# Designing a minibinder for ribonuclease P protein

The target was the ribonuclease P protein component from Cytophagia.

Target sequence: MKQKFGKNERLCDPRLIGKLFKRGSSDVQTFYLFPFRVLYIYDKESTQKYPQVLFSVSKKQFKKAVDRNLVRRRCREAYRLHKELLIASSAGAPPSYIAFLYLAKEITTYDVIEQAMKQTLKKMGKTPPAP

Starting binder sequence: QEEFMSDEELQEIFELAEDQAEDEEEDEDDFEQGAILMAMLYQIIQQQGNESMLEQLMSSPIAQRAFNYILERNQ

In silico complex, binder last:
């Protein structure tokens, strides 16, 4: 049975993305786990089973679009395959909105991305919502 | 509930949308997500009356392709 990554799981709202990137916001939780910086928000109003997510790769670090697309594709595939770890790890509702920022200076292998994604999802699920 | 978005926030999201929509042929799913983001960003920029960001967005070939994609899908 194939894991899906549907249209409703893709974060496309600029206002929500703006909230995710706003420094000093008490609503945004973050941590670093090589190669990712992860930003996420819990939204009590959301009823979706899975978060809306985006994968960001720096144009400053990777000038070629083909390289950035490759990294995003690997991150997205790893997320698609392992997103149930987030659901299983969460005591309550999972985060509603997540941004995965790829911060490594080189393109890592898929295996590195996959293992990091699994650990990131487990850690995110074990971190309770802010009071 | 609709917060005013600063030039810095708009610019950051515009660059993200451009990056995701940069190459339709490489990954249609990335392109579609970026195109939807670009279209929603355009609406916000227009509603806020941000003429500088509107000019920047309208001069972007990537944004123009994203808008055409959205229009074609909607007929």
């Amino acid at each position: 049975m194939k894991q899906k990554f549907g249209k409703n799981e893709r974060l496309c709202d600029p206002r929500l993305i703006g909230k995710l990137f706003k420094r000093g916001s008490s609503d945004v939780q973050t941590f670093y786990l090589f190669p990712f910086r992860v930003l996420y928000i819990y939204d009590k109003e959301s009823t979706q089973k899975y978060p809306q997510v985006l994968f960001s790769v720096s144009k400053k670090q990777f000038k070629k679009a083909v390289d950035r697309n490759l990294v995003r594709r690997r991150c997205r595939e790893a997320y698609r395959l392992h997103k149930e770890l987030l659901i299983a790890s969460s005591a309550g509702a999972p985060p509603s909105y997540i941004a995965f920022l790829y911060l490594a200076k080189e393109i890592t292998t898929y295996d590195v991305i996959e293992q990091a994604m699994k650990q990131t999802l487990k850690k995110m699920g074990k971190t309770p919502p802010a009071p | 509930q609709e917060e005013f978005m600063s030039d810095e926030e708009l610019q950051e999201i515009f660059e993200l949308a451009e990056d995701q929509a940069e190459d339709e042929e490489e990954d249609e799913d990335d392109f579609e997500q970026g195109a939807i983001l670009m279209a929603m960003l355009y609406q916000i920029i227009q509603q806020q009356g941000n003429e500088s960001m509107l000019e920047q967005l309208m001069s972007s070939p990537i944004a123009q392709r994203a808008f055409n994609y959205i229009l074609e899908r909607n007929q």

Every structure and binding outcome described here was predicted by computation, and none was measured.

## Trial 1: Ile13→Phe

With Ile13→Phe in the binder's first helix, predicted binding was much weaker than for the starting design. Isoleucine had rested against the target's Pro14 and Ile17, whereas the phenylalanine variant could not be placed reliably on the target. A rigid aromatic ring was probably too large for this hydrophobic contact. The starting design remained the running best.

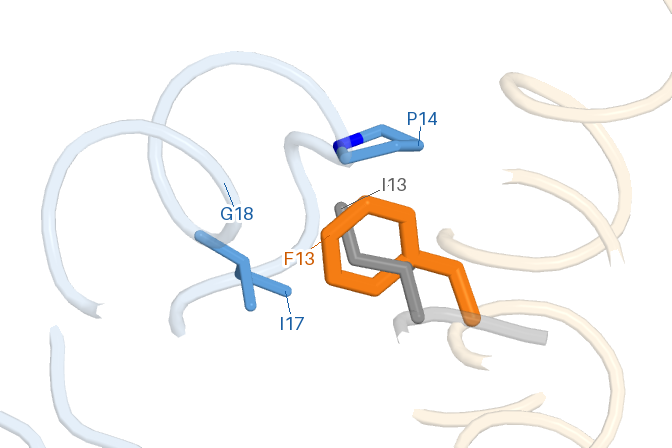
Binder Ile13→Phe near target Pro14, Ile17 and Gly18, with the old side chain gray, the new one orange and target residues blue. In every panel, a dashed line is a polar contact in that particular model; a bond that most other predictions lack is treated as absent in the text.

## Trial 2: Ile13→Trp and Leu16→Tyr

Ile13→Trp and Leu16→Tyr together made the modelled interface deteriorate sharply. The original residues, a helical turn apart, had covered the target's Pro14, Ile17 and Leu54. With both aromatic, no dependable binding arrangement emerged. Crowding at position 13 would fit both this result and trial 1, although the tyrosine's share was unknown. Neither substitution was kept.

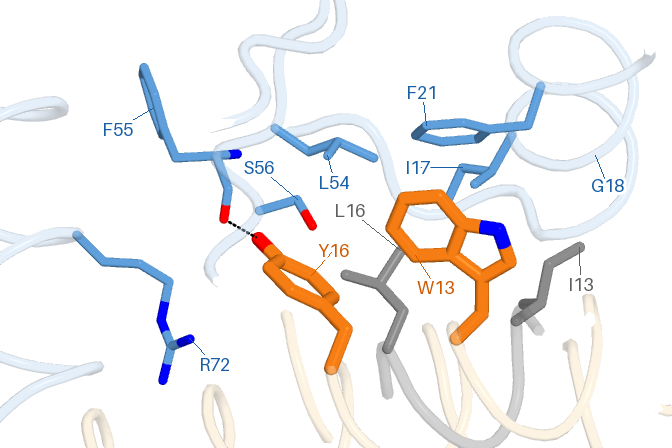
Binder Ile13→Trp and Leu16→Tyr beside target Ile17, Phe21 and Leu54.

## Trial 3: Asp19→Gly

Predicted binding was weaker after Asp19→Gly in the first helix, and the substitution was dropped. Aspartate had lain against the target's Lys59 and Arg68 and formed salt bridges with Arg68 and Arg72. Glycine offered those arginines only backbone hydrogen bonds. The binder also shifted, gaining contacts with target Phe21, Lys22 and Lys59 while its Glu2 and Glu3 lost their hold on target Arg15. Removing a negative charge from this basic patch was a likely cost, and glycine's flexibility may also have loosened the helix.

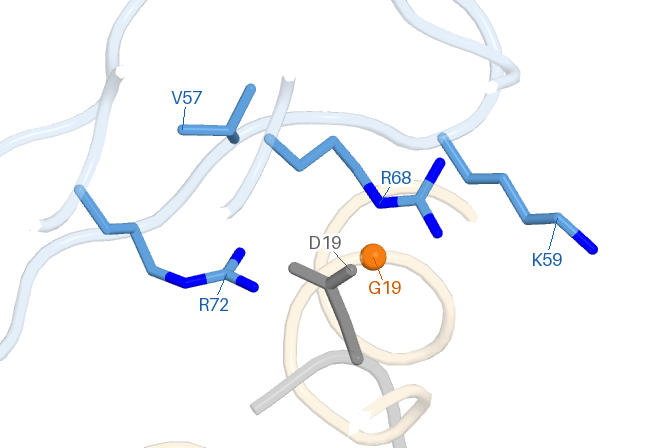
Binder Asp19→Gly among target Val57, Lys59, Arg68 and Arg72.

## Trial 4: Glu26→Leu and Met40→Gln

Glu26→Leu and Met40→Gln together improved the modelled interface. In the loop between the binder's first two helices, glutamate had touched only target Asn69, while leucine also reached Ala65 and Val66. In the second helix, glutamine kept methionine's contact with target Pro14 but lost that with Asp13. Covering more nonpolar surface with leucine was a plausible benefit, though neither substitution was tested alone. Both entered the running best.

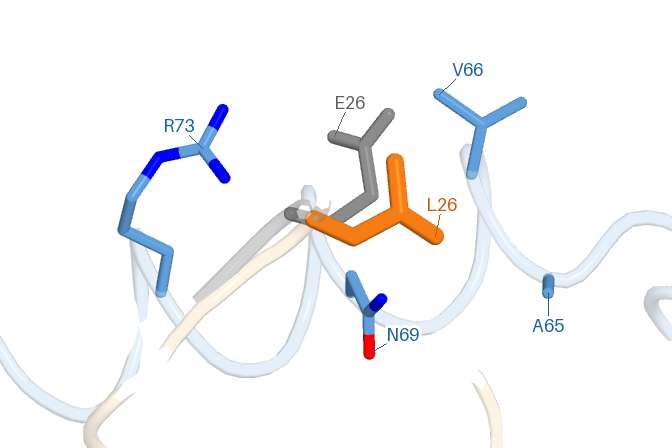
Binder Glu26→Leu beside target Ala65, Val66, Asn69 and Arg73.

## Trial 5: Glu3→Gln and Leu41→Phe

Combining Glu3→Gln with Leu41→Phe gave weaker predicted binding. Near the binder's N terminus, residue 3 went from grazing target Arg15 to making a backbone hydrogen bond with it, and binder Gln47 gained a hydrogen bond to the same arginine. In the second helix, however, phenylalanine hardly reached target Pro14, against which leucine had nestled. That loss may have outweighed the new bonds, but the removal of a negative charge could also have mattered. The pair was discarded.

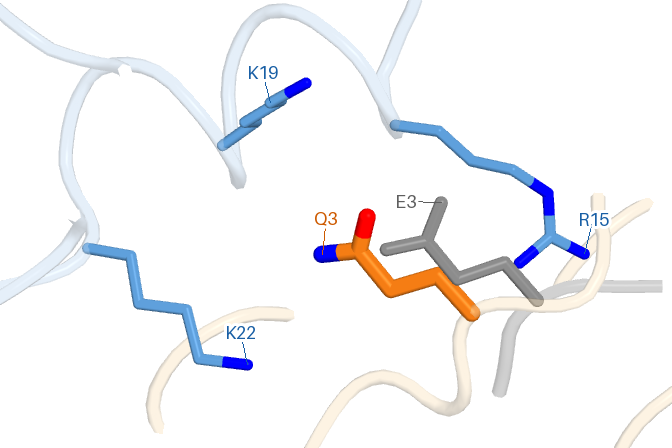
Binder Glu3→Gln near target Arg15, Lys19 and Lys22.

## Trial 6: Leu37→Trp and Leu41→Ala

With Leu37→Trp and Leu41→Ala in the second helix, predicted binding became far weaker. Binder Leu37 had contacted target Cys12, Pro14 and Ile17, and Leu41 had also met Pro14. The variant's position on the target was too uncertain to assign contacts. Tryptophan may have overfilled one site, alanine may have left the other underfilled, or both. The running best stood.

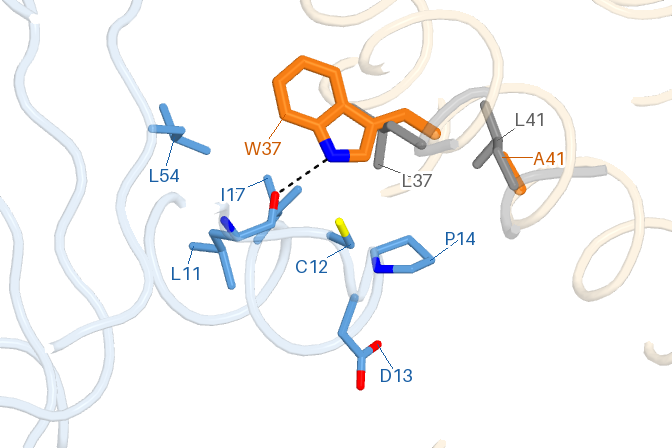
Binder Leu37→Trp and Leu41→Ala around target Cys12, Pro14 and Ile17.

## Trial 7: Leu37→Ile

Leu37→Ile gave stronger predicted binding and was carried forward. Isoleucine stayed against target Cys12 and Ile17 but gave up Pro14. Elsewhere, binder Leu16 exchanged target Ile17 for Phe21, and binder Gln33 lost its contact with target Cys12. These contacts alone did not explain the gain. Isoleucine is the same size as leucine but branches closer to the backbone, a shape that may have suited this surface better.

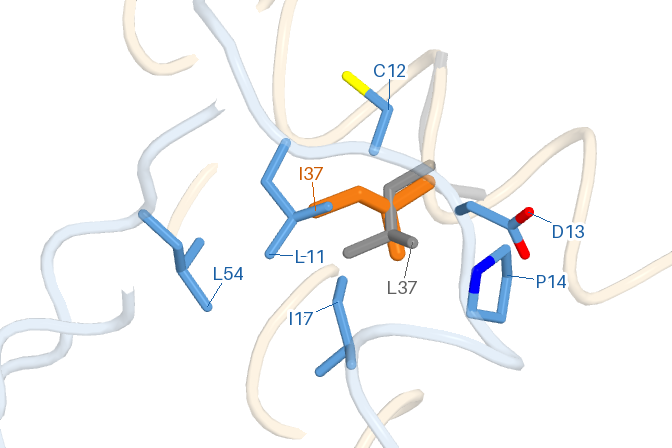
Binder Leu37→Ile beside target Cys12, Pro14 and Ile17.

## Trial 8: Asp29→Glu and Arg73→Lys

The binder substitutions Asp29→Glu and Arg73→Lys left predicted binding about the same. In the second helix, the longer glutamate kept the salt bridge to target Arg10 and added one to Arg76, now lying against the latter instead. In the fourth helix, arginine had made no consistent contact, whereas lysine came near the target's similarly charged Lys7. Attraction and repulsion may have cancelled, or both may have been small. Neither substitution was retained.

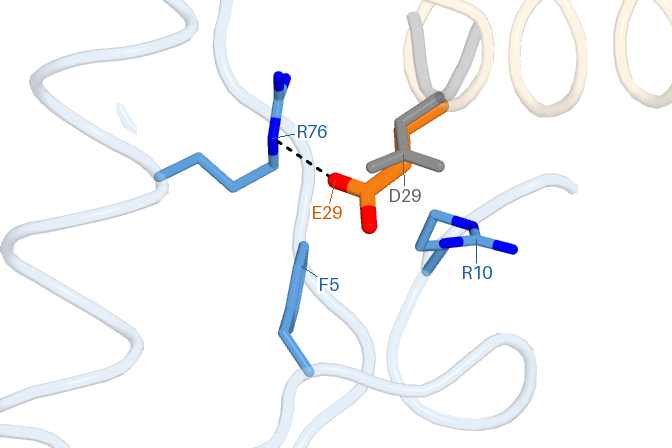
Binder Asp29→Glu near target Phe5, Arg10 and Arg76.

## Trial 9: Glu9→Lys and Leu41→Asp

After Glu9→Lys and Leu41→Asp, the modelled interface deteriorated greatly. Binder Glu9, in the first helix, had only brushed target Gly18 and Lys22, while Leu41 had covered target Pro14. No trustworthy complex was obtained for the variant. Either a positive charge near target Lys22 or a carboxylate against the nonpolar proline ring could have been responsible. The running best was unchanged.

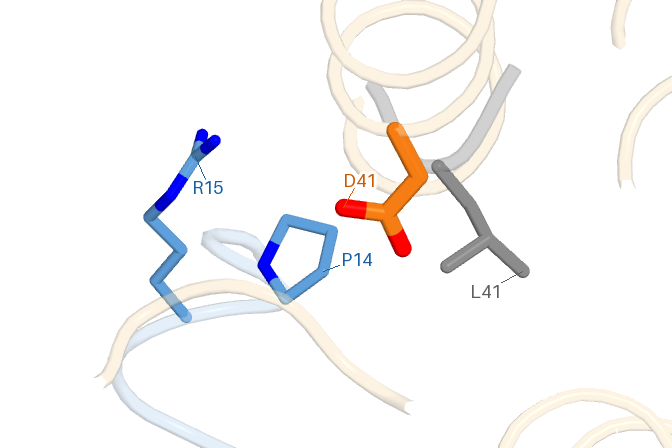
Binder Leu41→Asp near target Pro14 and Arg15, with the variant laid onto the earlier design's pose.

## Trial 10: Glu3→Phe and Gln20→Arg

Pairing Glu3→Phe with Gln20→Arg made little difference to predicted binding. Phenylalanine lay against target Arg15, which glutamate had scarcely reached. In the first helix, arginine kept glutamine's contact with target Arg72, added Leu54 and hydrogen-bonded to the Phe55 backbone. It also brought positive charge close to Arg72, and binder Asp29 and Gln33 lost their packing against target Arg10. Gains and losses apparently balanced, and the pair was set aside.

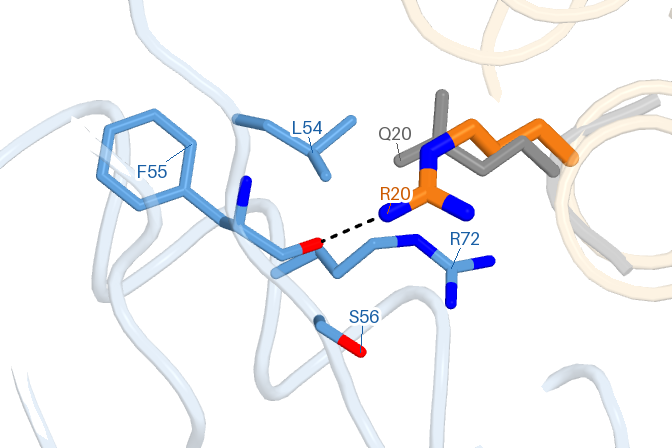
Binder Gln20→Arg among target Leu54, Phe55, Ser56 and Arg72.

## Trial 11: Ile13→Val and Leu16→Ile

With Ile13→Val and Leu16→Ile, predicted binding was stronger, and both joined the running best. Their partners did not change: residue 13 still met target Pro14 and Ile17, and residue 16 still met target Phe21 and Leu54. The contacts therefore gave no direct explanation. Read alongside trials 1 and 2, the result suggested that this face of the helix fitted better with compact aliphatic side chains than with rings.

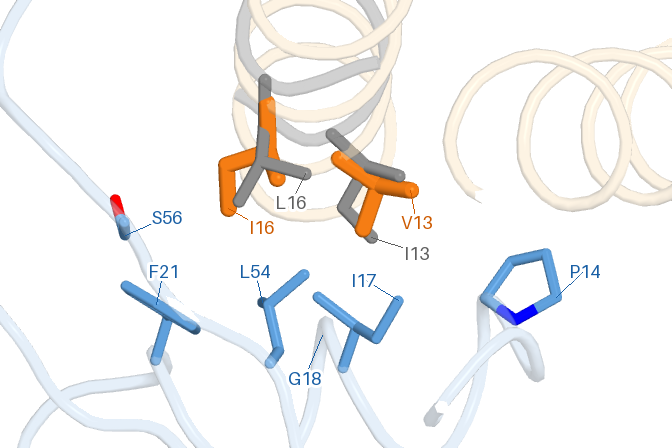
Binder Ile13→Val and Leu16→Ile facing target Pro14, Ile17, Phe21 and Leu54.

## Trial 12: Glu9→Gln

Glu9→Gln left predicted binding essentially unchanged and was not adopted. In the running best, glutamate lay alongside target Lys22, while glutamine instead hydrogen-bonded to the backbone of target Gly18. An amide can donate a hydrogen bond where a carboxylate cannot, but here the exchange seemed to be an even one.

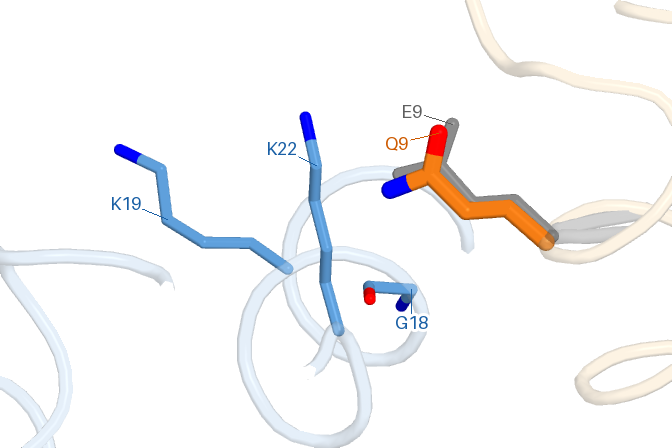
Binder Glu9→Gln near target Gly18, Lys19 and Lys22.

## Trial 13: Ile36→Glu and Ile44→Val

Ile36→Glu and Ile44→Val, both in the second helix, left the modelled interface about as favorable as before. Residue 36 still touched target Cys12, and residue 44 still touched target Pro14 and Arg15. Binder Gln20, Gln40 and Gln47 gained contacts with target Arg72, Cys12 and Arg15, respectively. Perhaps offsetting these, binder Asp29 lost its packing with target Arg10, and binder Glu32 lost a salt bridge to target Lys7. Neither substitution was kept.

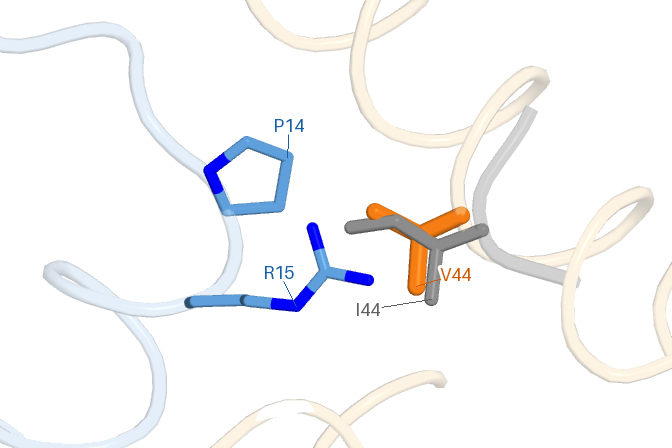
Binder Ile44→Val beside target Pro14 and Arg15.

## Trial 14: Glu12→Thr and Gln20→Leu

After Glu12→Thr and Gln20→Leu in the first helix, the modelled interface improved. Threonine preserved the contact with target Phe21. Glutamine had by now only skimmed target Leu54, Phe55 and Arg72, whereas leucine settled against Arg72. Binder Gln40 gained a hydrogen bond to the backbone of target Cys12, and binder Glu32 lost a salt bridge to target Arg10. Leucine can lie along an arginine without the charge repulsion possible in trial 10, which may have helped, but its effect was not separated from threonine's. Both were carried forward.

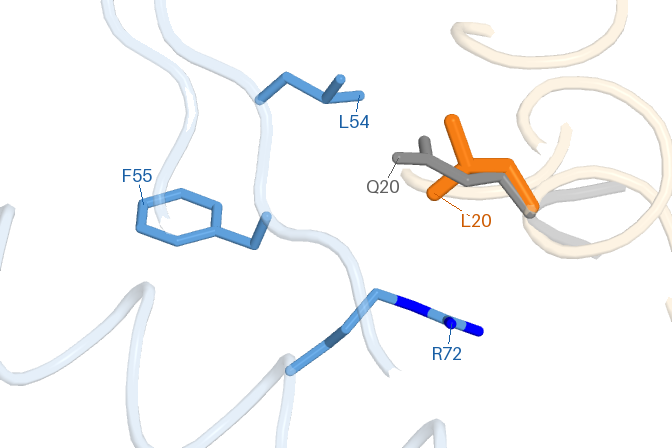
Binder Gln20→Leu near target Leu54, Phe55 and Arg72.

## Trial 15: Ile44→Val

On its own, Ile44→Val had no clear effect on predicted binding. The shorter side chain kept target Arg15 but lost Pro14, and the hydrogen bond from binder Gln40 to target Cys12 disappeared. Position 44 thus seemed to tolerate a little trimming without benefiting from it. The running best kept isoleucine.

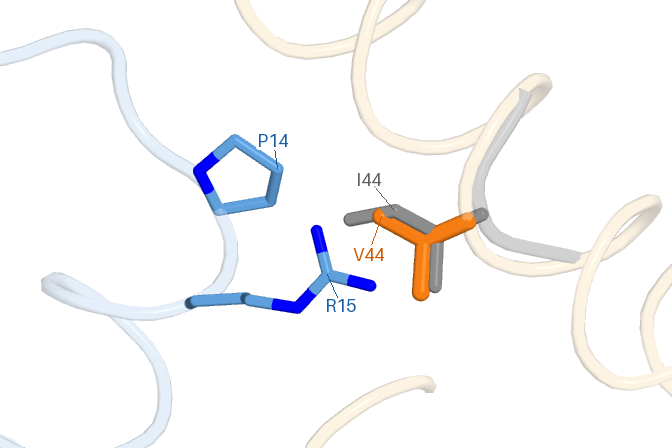
Binder Ile44→Val with target Pro14 and Arg15.

## Trial 16: Ile44→Val and Gln47→Glu

When Ile44→Val was combined with Gln47→Glu, predicted binding again held level. The same contacts were lost as in trial 15, but glutamate, a turn further along the helix, formed a salt bridge with target Arg15, which glutamine had only grazed. Surface salt bridges often add little because water already solvates both charges, and that may have applied here. The pair was not retained.

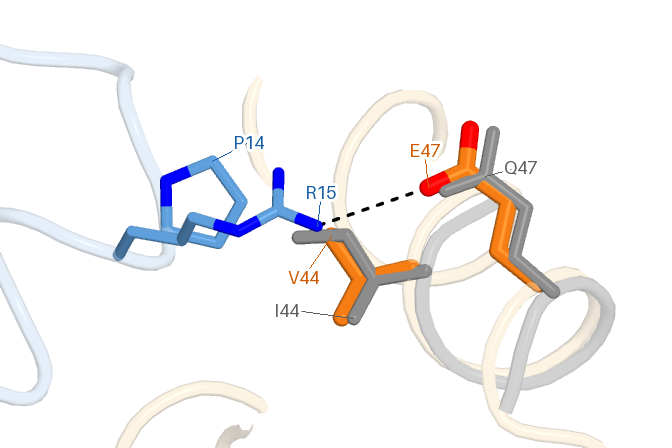
Binder Ile44→Val and Gln47→Glu near target Pro14 and Arg15.

## Trial 17: Asp29→Glu

Asp29→Glu alone produced about the same predicted binding and was not adopted. Glutamate preserved both the packing and the salt bridge with target Arg10 and added a bridge to target Arg76. As in trial 8, the extra pairing brought no evident gain, possibly because binder Asp27 and Asp30 already engaged that arginine.

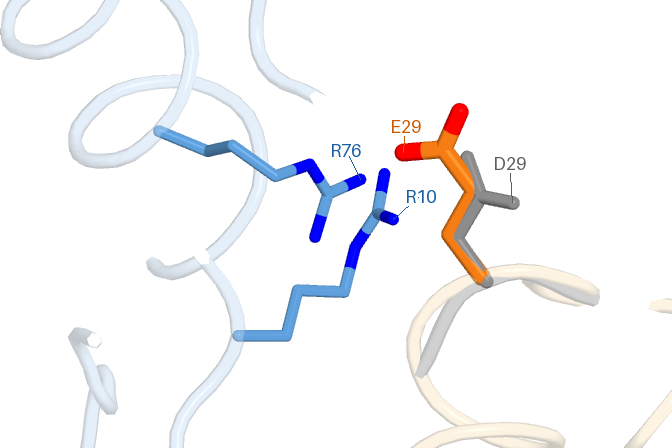
Binder Asp29→Glu beside target Arg10 and Arg76.

## The overall best design

The design from trial 14 was the overall best, with far stronger predicted binding than the start. It carried Glu12→Thr, Ile13→Val, Leu16→Ile, Gln20→Leu, Glu26→Leu, Leu37→Ile and Met40→Gln.

Final binder sequence: QEEFMSDEELQTVFEIAEDLAEDEELDEDDFEQGAIIMAQLYQIIQQQGNESMLEQLMSSPIAQRAFNYILERNQ

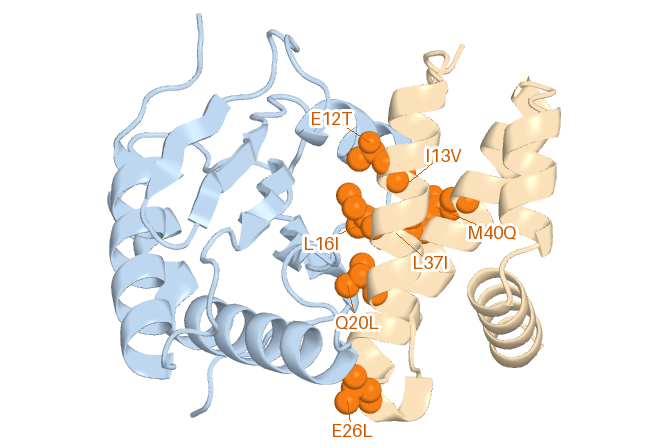
The whole final complex, with the target pale blue, the binder pale orange and side chains that differ from the start as orange spheres.

## What this target wants from a binder

The predictions favored compact aliphatic side chains over the target's Cys12, Pro14, Ile17, Phe21 and Leu54. In the confidently modelled final interface, binder Val13, Ile16, Ile37 and Leu41 filled this role, flanked by Thr12, Ile36 and Ile44. Binder Leu20 extended the contact to target Arg72, and Leu26 to target Ala65 and Val66. Of the retained substitutions, only Leu37→Ile was tested alone.

Around this core, the models favored acidic residues facing the target's arginines: binder Asp19 with Arg68 and Arg72, Glu22 with Arg68, Asp27 and Asp30 with Arg76, and either acid at position 29 with Arg10. Binder Gln33 and Gln40 supplied hydrogen bonds to the target backbone. Further salt bridges from positions 29 and 47 brought no clear benefit.

The predictions argued against an aromatic ring at binder position 13 and against replacing Asp19 with glycine. Less certainly, because these came in pairs, they disfavored aromatics at 16 and 37, lysine at 9, and exchanging Leu41 for an aromatic, very small or acidic residue.